# Minibinder design review: Tail terminator from Nocardiaceae

Target, the Nocardiaceae tail terminator: MRIVMPFAPAAVRDFLVNTPEFTDVVPAHLISTRDTPEQITRPFVLVRPSANTGTDPMLRRPWVQIDACVPPIEVMAATDDPAIIDAFCHTDPEETAWNIAALAGELIGRARPVQWRNGTWRGEWRDGPLALTDKSRANDMPLYRSPVRVELKMSVS

Starting binder: GEARFRSFMRRLTRRVARRYPGRPRLHAAVERRMRTLLESYRRAVAAARAADDDDLDERLREIVYDSMDLFERAVEYLIRQALRSQ

Modelled complex:
Amino acid sequence: MRIVMPFAPAAVRDFLVNTPEFTDVVPAHLISTRDTPEQITRPFVLVRPSANTGTDPMLRRPWVQIDACVPPIEVMAATDDPAIIDAFCHTDPEETAWNIAALAGELIGRARPVQWRNGTWRGEWRDGPLALTDKSRANDMPLYRSPVRVELKMSVS
Amino acid sequence: GEARFRSFMRRLTRRVARRYPGRPRLHAAVERRMRTLLESYRRAVAAARAADDDDLDERLREIVYDSMDLFERAVEYLIRQALRSQ
Repeated sequence: MRIVMPFAPAAVRDFLVNTPEFTDVVPAHLISTRDTPEQITRPFVLVRPSANTGTDPMLRRPWVQIDACVPPIEVMAATDDPAIIDAFCHTDPEETAWNIAALAGELIGRARPVQWRNGTWRGEWRDGPLALTDKSRANDMPLYRSPVRVELKMSVS
Repeated sequence: GEARFRSFMRRLTRRVARRYPGRPRLHAAVERRMRTLLESYRRAVAAARAADDDDLDERLREIVYDSMDLFERAVEYLIRQALRSQ
């Protein structure tokens, strides 16, 4: 018998991309398991591995970190898109990052068991959101970053 | 209201033109932001009027001040970007 552990960050990304309540705030192309977008004009989300616990190969408990990243108000206000201004330029970007991270944690924690490739999973909101006191940088642009961590209970068939 | 916001944006736009002559791309970008922020302002006003809460007058004043602040911050960012790309 061969046991294939699904890549948990991809499972979480897929769930968020297919959740309209989340994609109304962060479009699907700005939810990534990879690098920061080359052009930053609005909030984006990075989904990264965090930890993996559990001793049973059929029952895994990976942890996934979800970083909500928000540029400064002046960056978003300088866009050609008034919808970005309406959505994001009237709230502190640190608070915006916090709210996006909390939304991700809530939606994952409320999700019914989710089918993903050869398994199913259910998520639990475990940690965060946090407001990072030092802003992350992407190309000499400060970013307001707020991580949450979720634990998945994954059953592999 | 809107006349005050437009007057503020025009004053700032003229100041940028005087301060940074010979930068037509910067001037064009600032002009584009005037239109974008005016559109956003008008939608905010329409939403506030549709909600018709007890403190509409105060909300409308807040929208004006917030819009002026956003325009000023957007212009400052555009200037920084223009100076970096020399």

All structures and outcomes described here were predicted by computation, and none was measured in an experiment.

## 1. Ala44Arg

Ala44Arg, in binder helix 2, weakened predicted binding relative to the starting design. The alanine had no steady contact with the target, and the arginine variant could not be placed with confidence, so the contacts did not explain the loss.

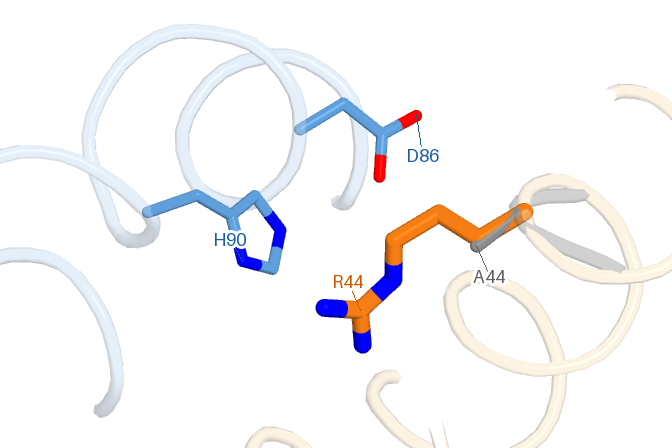
Ala44Arg overlaid on the earlier pose, with the old side chain in gray, the new one in orange, and target Asp86 and His90 in blue. The close-ups each come from a single predicted structure, whose polar contacts are dashed; the text follows the consensus of the predictions, so the two can differ.

## 2. Thr36Phe

With Thr36Phe, also in helix 2, the binder underperformed in silico. The threonine had rested against target Pro82, whereas the variant had no reliable pose. A phenyl ring may have been too bulky for a position so close to the target.

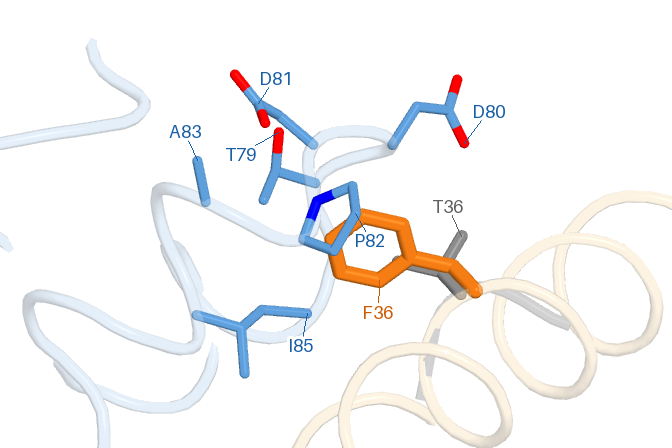
Thr36Phe overlaid on the earlier pose, near target Asp80, Pro82 and Ile85.

## 3. Arg33Ala

Arg33Ala made predicted binding far weaker. From helix 2, the arginine had hydrogen-bonded to the backbone of target Ala78 and Thr79, formed a salt bridge with Asp80, and lain against that whole stretch. A methyl group cannot supply those polar interactions, which probably explains why no convincing complex emerged.

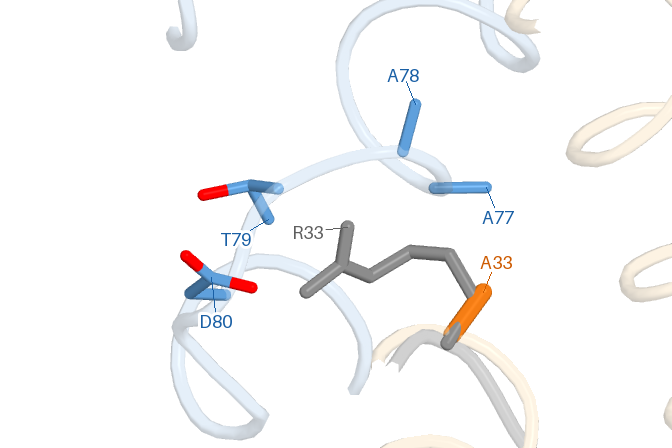
Arg33Ala overlaid on the earlier pose, beside target Ala78, Thr79 and Asp80.

## 4. Tyr65Arg

Tyr65Arg, in helix 3, outperformed the starting binder in silico and became the working design. Neither side chain touched the target consistently, so the contacts left the gain unexplained. An indirect effect through charge or helix stability was possible.

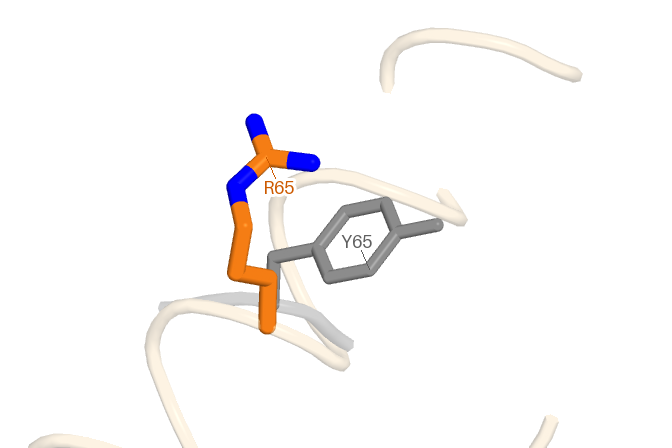
Tyr65Arg, with no target residue near enough to be drawn.

## 5. Thr36Asn

Predicted binding was weaker with Thr36Asn. In the working design, this helix 2 threonine sat against target Asp80 and Pro82, but the variant's placement was uncertain. Since both a large aromatic and a small amide had fallen short, threonine's compact, branched shape may have been what suited the site.

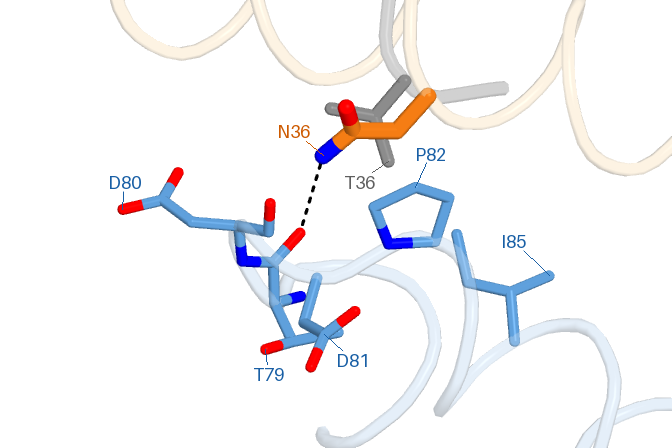
Thr36Asn beside target Asp80, Asp81 and Pro82.

## 6. Ala44Arg

Ala44Arg, this time in the presence of binder Arg65, strengthened predicted binding and was kept. Where alanine had made no lasting contact, arginine reached from helix 2 to target loop residue His90, lying against it and forming a hydrogen bond. Binder Thr36 also gained contact with target Ile85.

Only Tyr65Arg distinguished this binder from design 1, so the mutation's effect depended on its background. The contacts did not reveal how the two positions were linked.

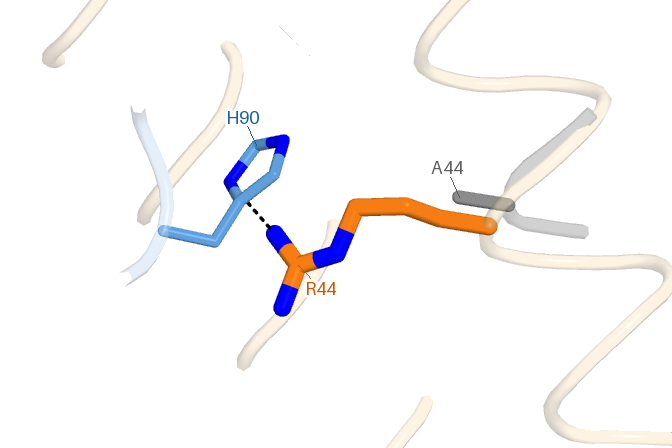
Ala44Arg next to target His90.

## 7. Tyr77Lys

The helix 3 mutation Tyr77Lys underperformed the working design by a wide margin in silico. Tyrosine had covered Glu74, Val75 and Ala78 on a target helix, and the lysine variant lacked a dependable pose. Although lysine could in principle pair with Glu74, its flexible chain probably could not replace the ring's broad surface.

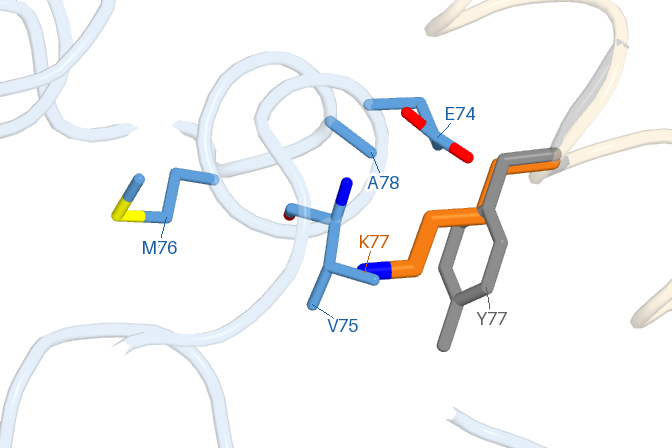
Tyr77Lys overlaid on the earlier pose, facing target Glu74, Val75 and Ala78.

## 8. Arg73Ala

After Arg73Ala, in helix 3, predicted binding was much weaker. The arginine had leaned on target Ile73 and formed a salt bridge with Glu74. Alanine removed both reach and charge, either of which may have mattered, and the binder's position became uncertain.

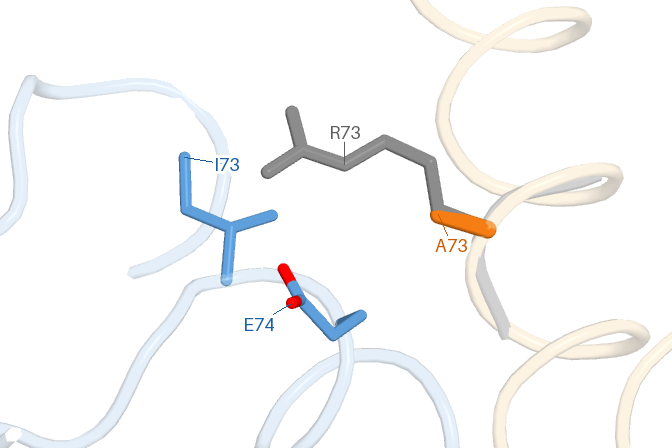
Arg73Ala overlaid on the earlier pose, near target Ile73 and Glu74.

## 9. Glu39Val

Glu39Val gave stronger predicted binding and joined the working design. The helix 2 glutamate had only grazed target Pro82, while valine settled against it. A nonpolar side chain likely suited the proline ring better, and removing a negative charge near an acidic surface may also have helped.

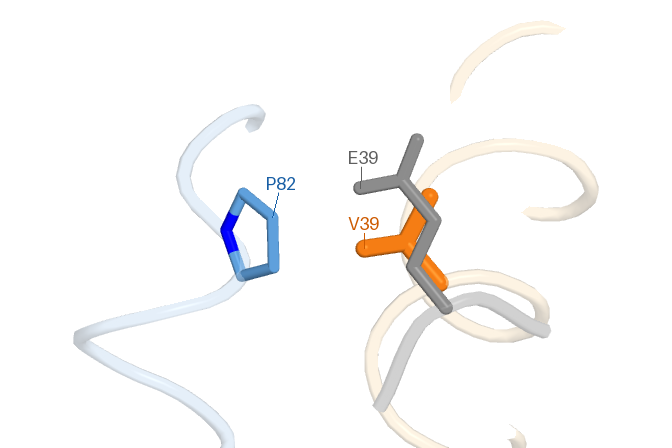
Glu39Val beside target Pro82.

## 10. Gln81Val

Gln81Val, in helix 3, left predicted binding about the same and was not carried forward. Neither residue engaged the target steadily, so valine here apparently had no partner of the kind it found at position 39.

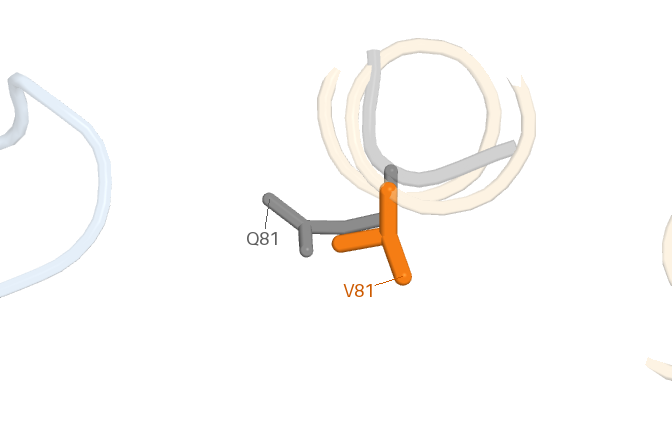
Gln81Val, with no target residue within drawing range.

## 11. Arg33His

Arg33His performed on a par with the working design in silico, and arginine was retained. Histidine hydrogen-bonded to the backbone of target Ala77 and Thr79 and still touched Ala78, but lacked the salt bridge to Asp80. Elsewhere, binder Arg32 came to lie against Asp80, and binder Arg84 lost a salt bridge with target Asp140.

Set beside the alanine result, this suggested that backbone hydrogen bonding and packing mattered more at this helix 2 position than the charge pair.

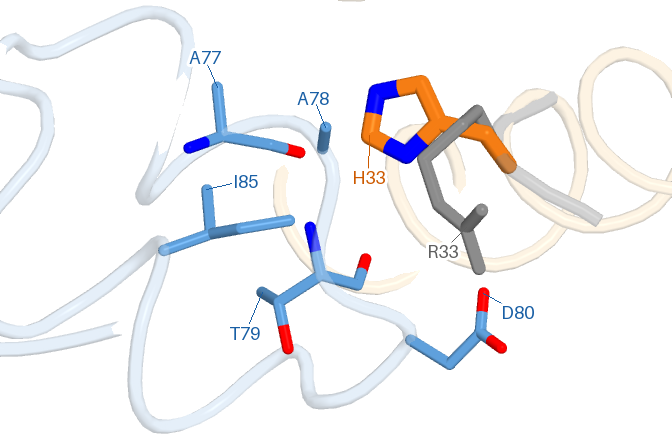
Arg33His with target Ala77, Ala78, Thr79 and Asp80.

## 12. Tyr77Leu

Predicted binding weakened sharply with Tyr77Leu. Without the helix 3 tyrosine spanning target Glu74, Val75 and Ala78, the complex could not be modelled confidently. Leucine, like lysine, was a poor substitute, implying that the site called for tyrosine's flat ring or its hydroxyl beyond simple hydrophobicity.

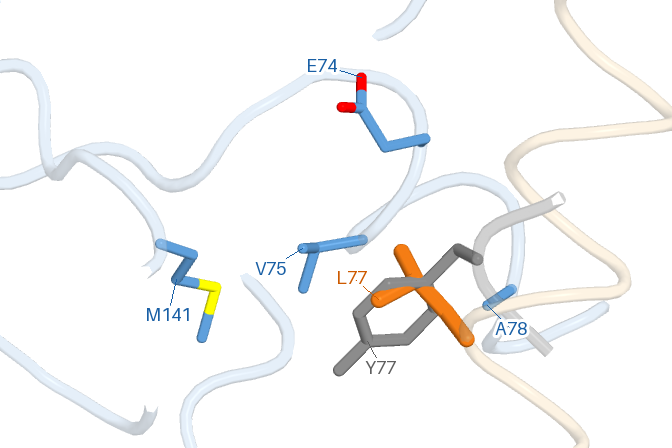
Tyr77Leu with target Glu74, Val75, Ala78 and Met141.

## 13. Leu37Trp

Leu37Trp, in helix 2, outperformed the working design in silico and was adopted. Leucine had touched target Ile85. Tryptophan preserved that contact, extended to Ala77 and hydrogen-bonded to its backbone, something the indole NH allows and leucine's side chain cannot do.

These gains apparently outweighed the loss of binder Arg33's hydrogen bond to the target Thr79 backbone and of binder Arg84's salt bridge with target Asp140.

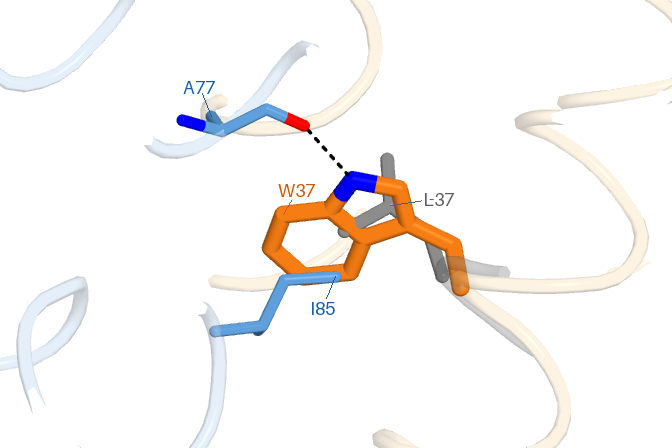
Leu37Trp near target Ala77 and Ile85.

## 14. Arg44Tyr

Arg44Tyr underperformed heavily in silico. The helix 2 arginine had engaged target His90, but the binder now took a different pose, with tyrosine hydrogen-bonded to target Asp56 and lying along Asp56, Pro57 and Met58. Arginine may therefore have helped hold the earlier arrangement, and the new contacts did not appear to compensate.

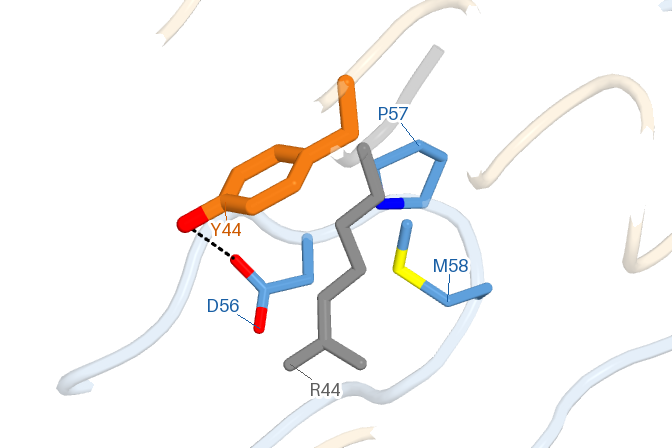
Arg44Tyr with the old binder overlaid on the new pose, near target Asp56, Pro57 and Met58.

## 15. Arg84Tyr

With Arg84Tyr, near the end of helix 3, predicted binding was essentially unchanged, and the mutation was not kept. Arginine had rested on target loop residue Asn139, while tyrosine found no steady partner. That contact probably contributed little.

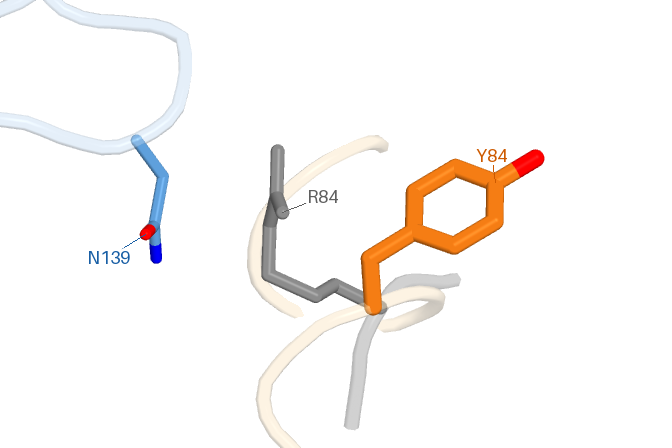
Arg84Tyr and target Asn139.

## The final design and what the target wants

The best binder was design 13, which combined Tyr65Arg, Ala44Arg, Glu39Val and Leu37Trp. It far outperformed the starting design in silico, and its interface was predicted with confidence.

Final binder: GEARFRSFMRRLTRRVARRYPGRPRLHAAVERRMRTWLVSYRRRVAAARAADDDDLDERLREIVRDSMDLFERAVEYLIRQALRSQ

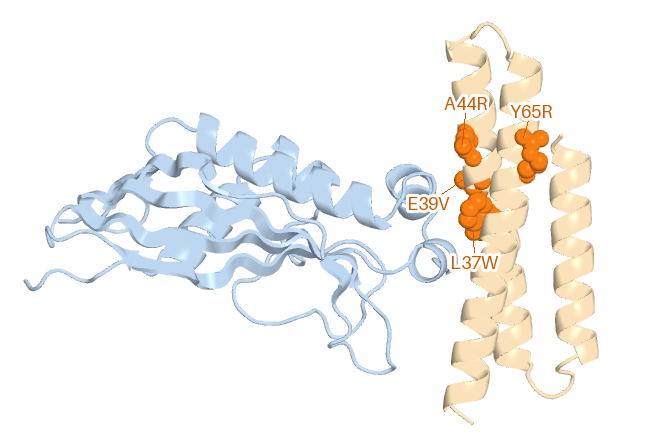
The final complex, with the target in pale blue, the binder in pale orange and the mutated side chains as orange spheres.

The predictions favored a binder that covered the target's small nonpolar residues and met the surrounding acids with arginines. On binder helix 3, that meant tyrosine at 77 over target Glu74, Val75 and Ala78, and arginine at 73 paired with target Glu74.

On binder helix 2, they favored arginine or histidine at 33 and tryptophan at 37 to hydrogen-bond to the target backbone, compact threonine at 36 and valine at 39 against target Pro82, and arginine at 44 toward target His90. Arg44 helped only once binder Arg65 was present. Binder Arg32, Arg43 and Arg80 formed salt bridges with target Asp80, Asp86 and Glu74, respectively, though their importance went untested.

The predictions argued against alanine at binder positions 33 or 73, lysine or leucine at 77, phenylalanine or asparagine at 36, and tyrosine at 44.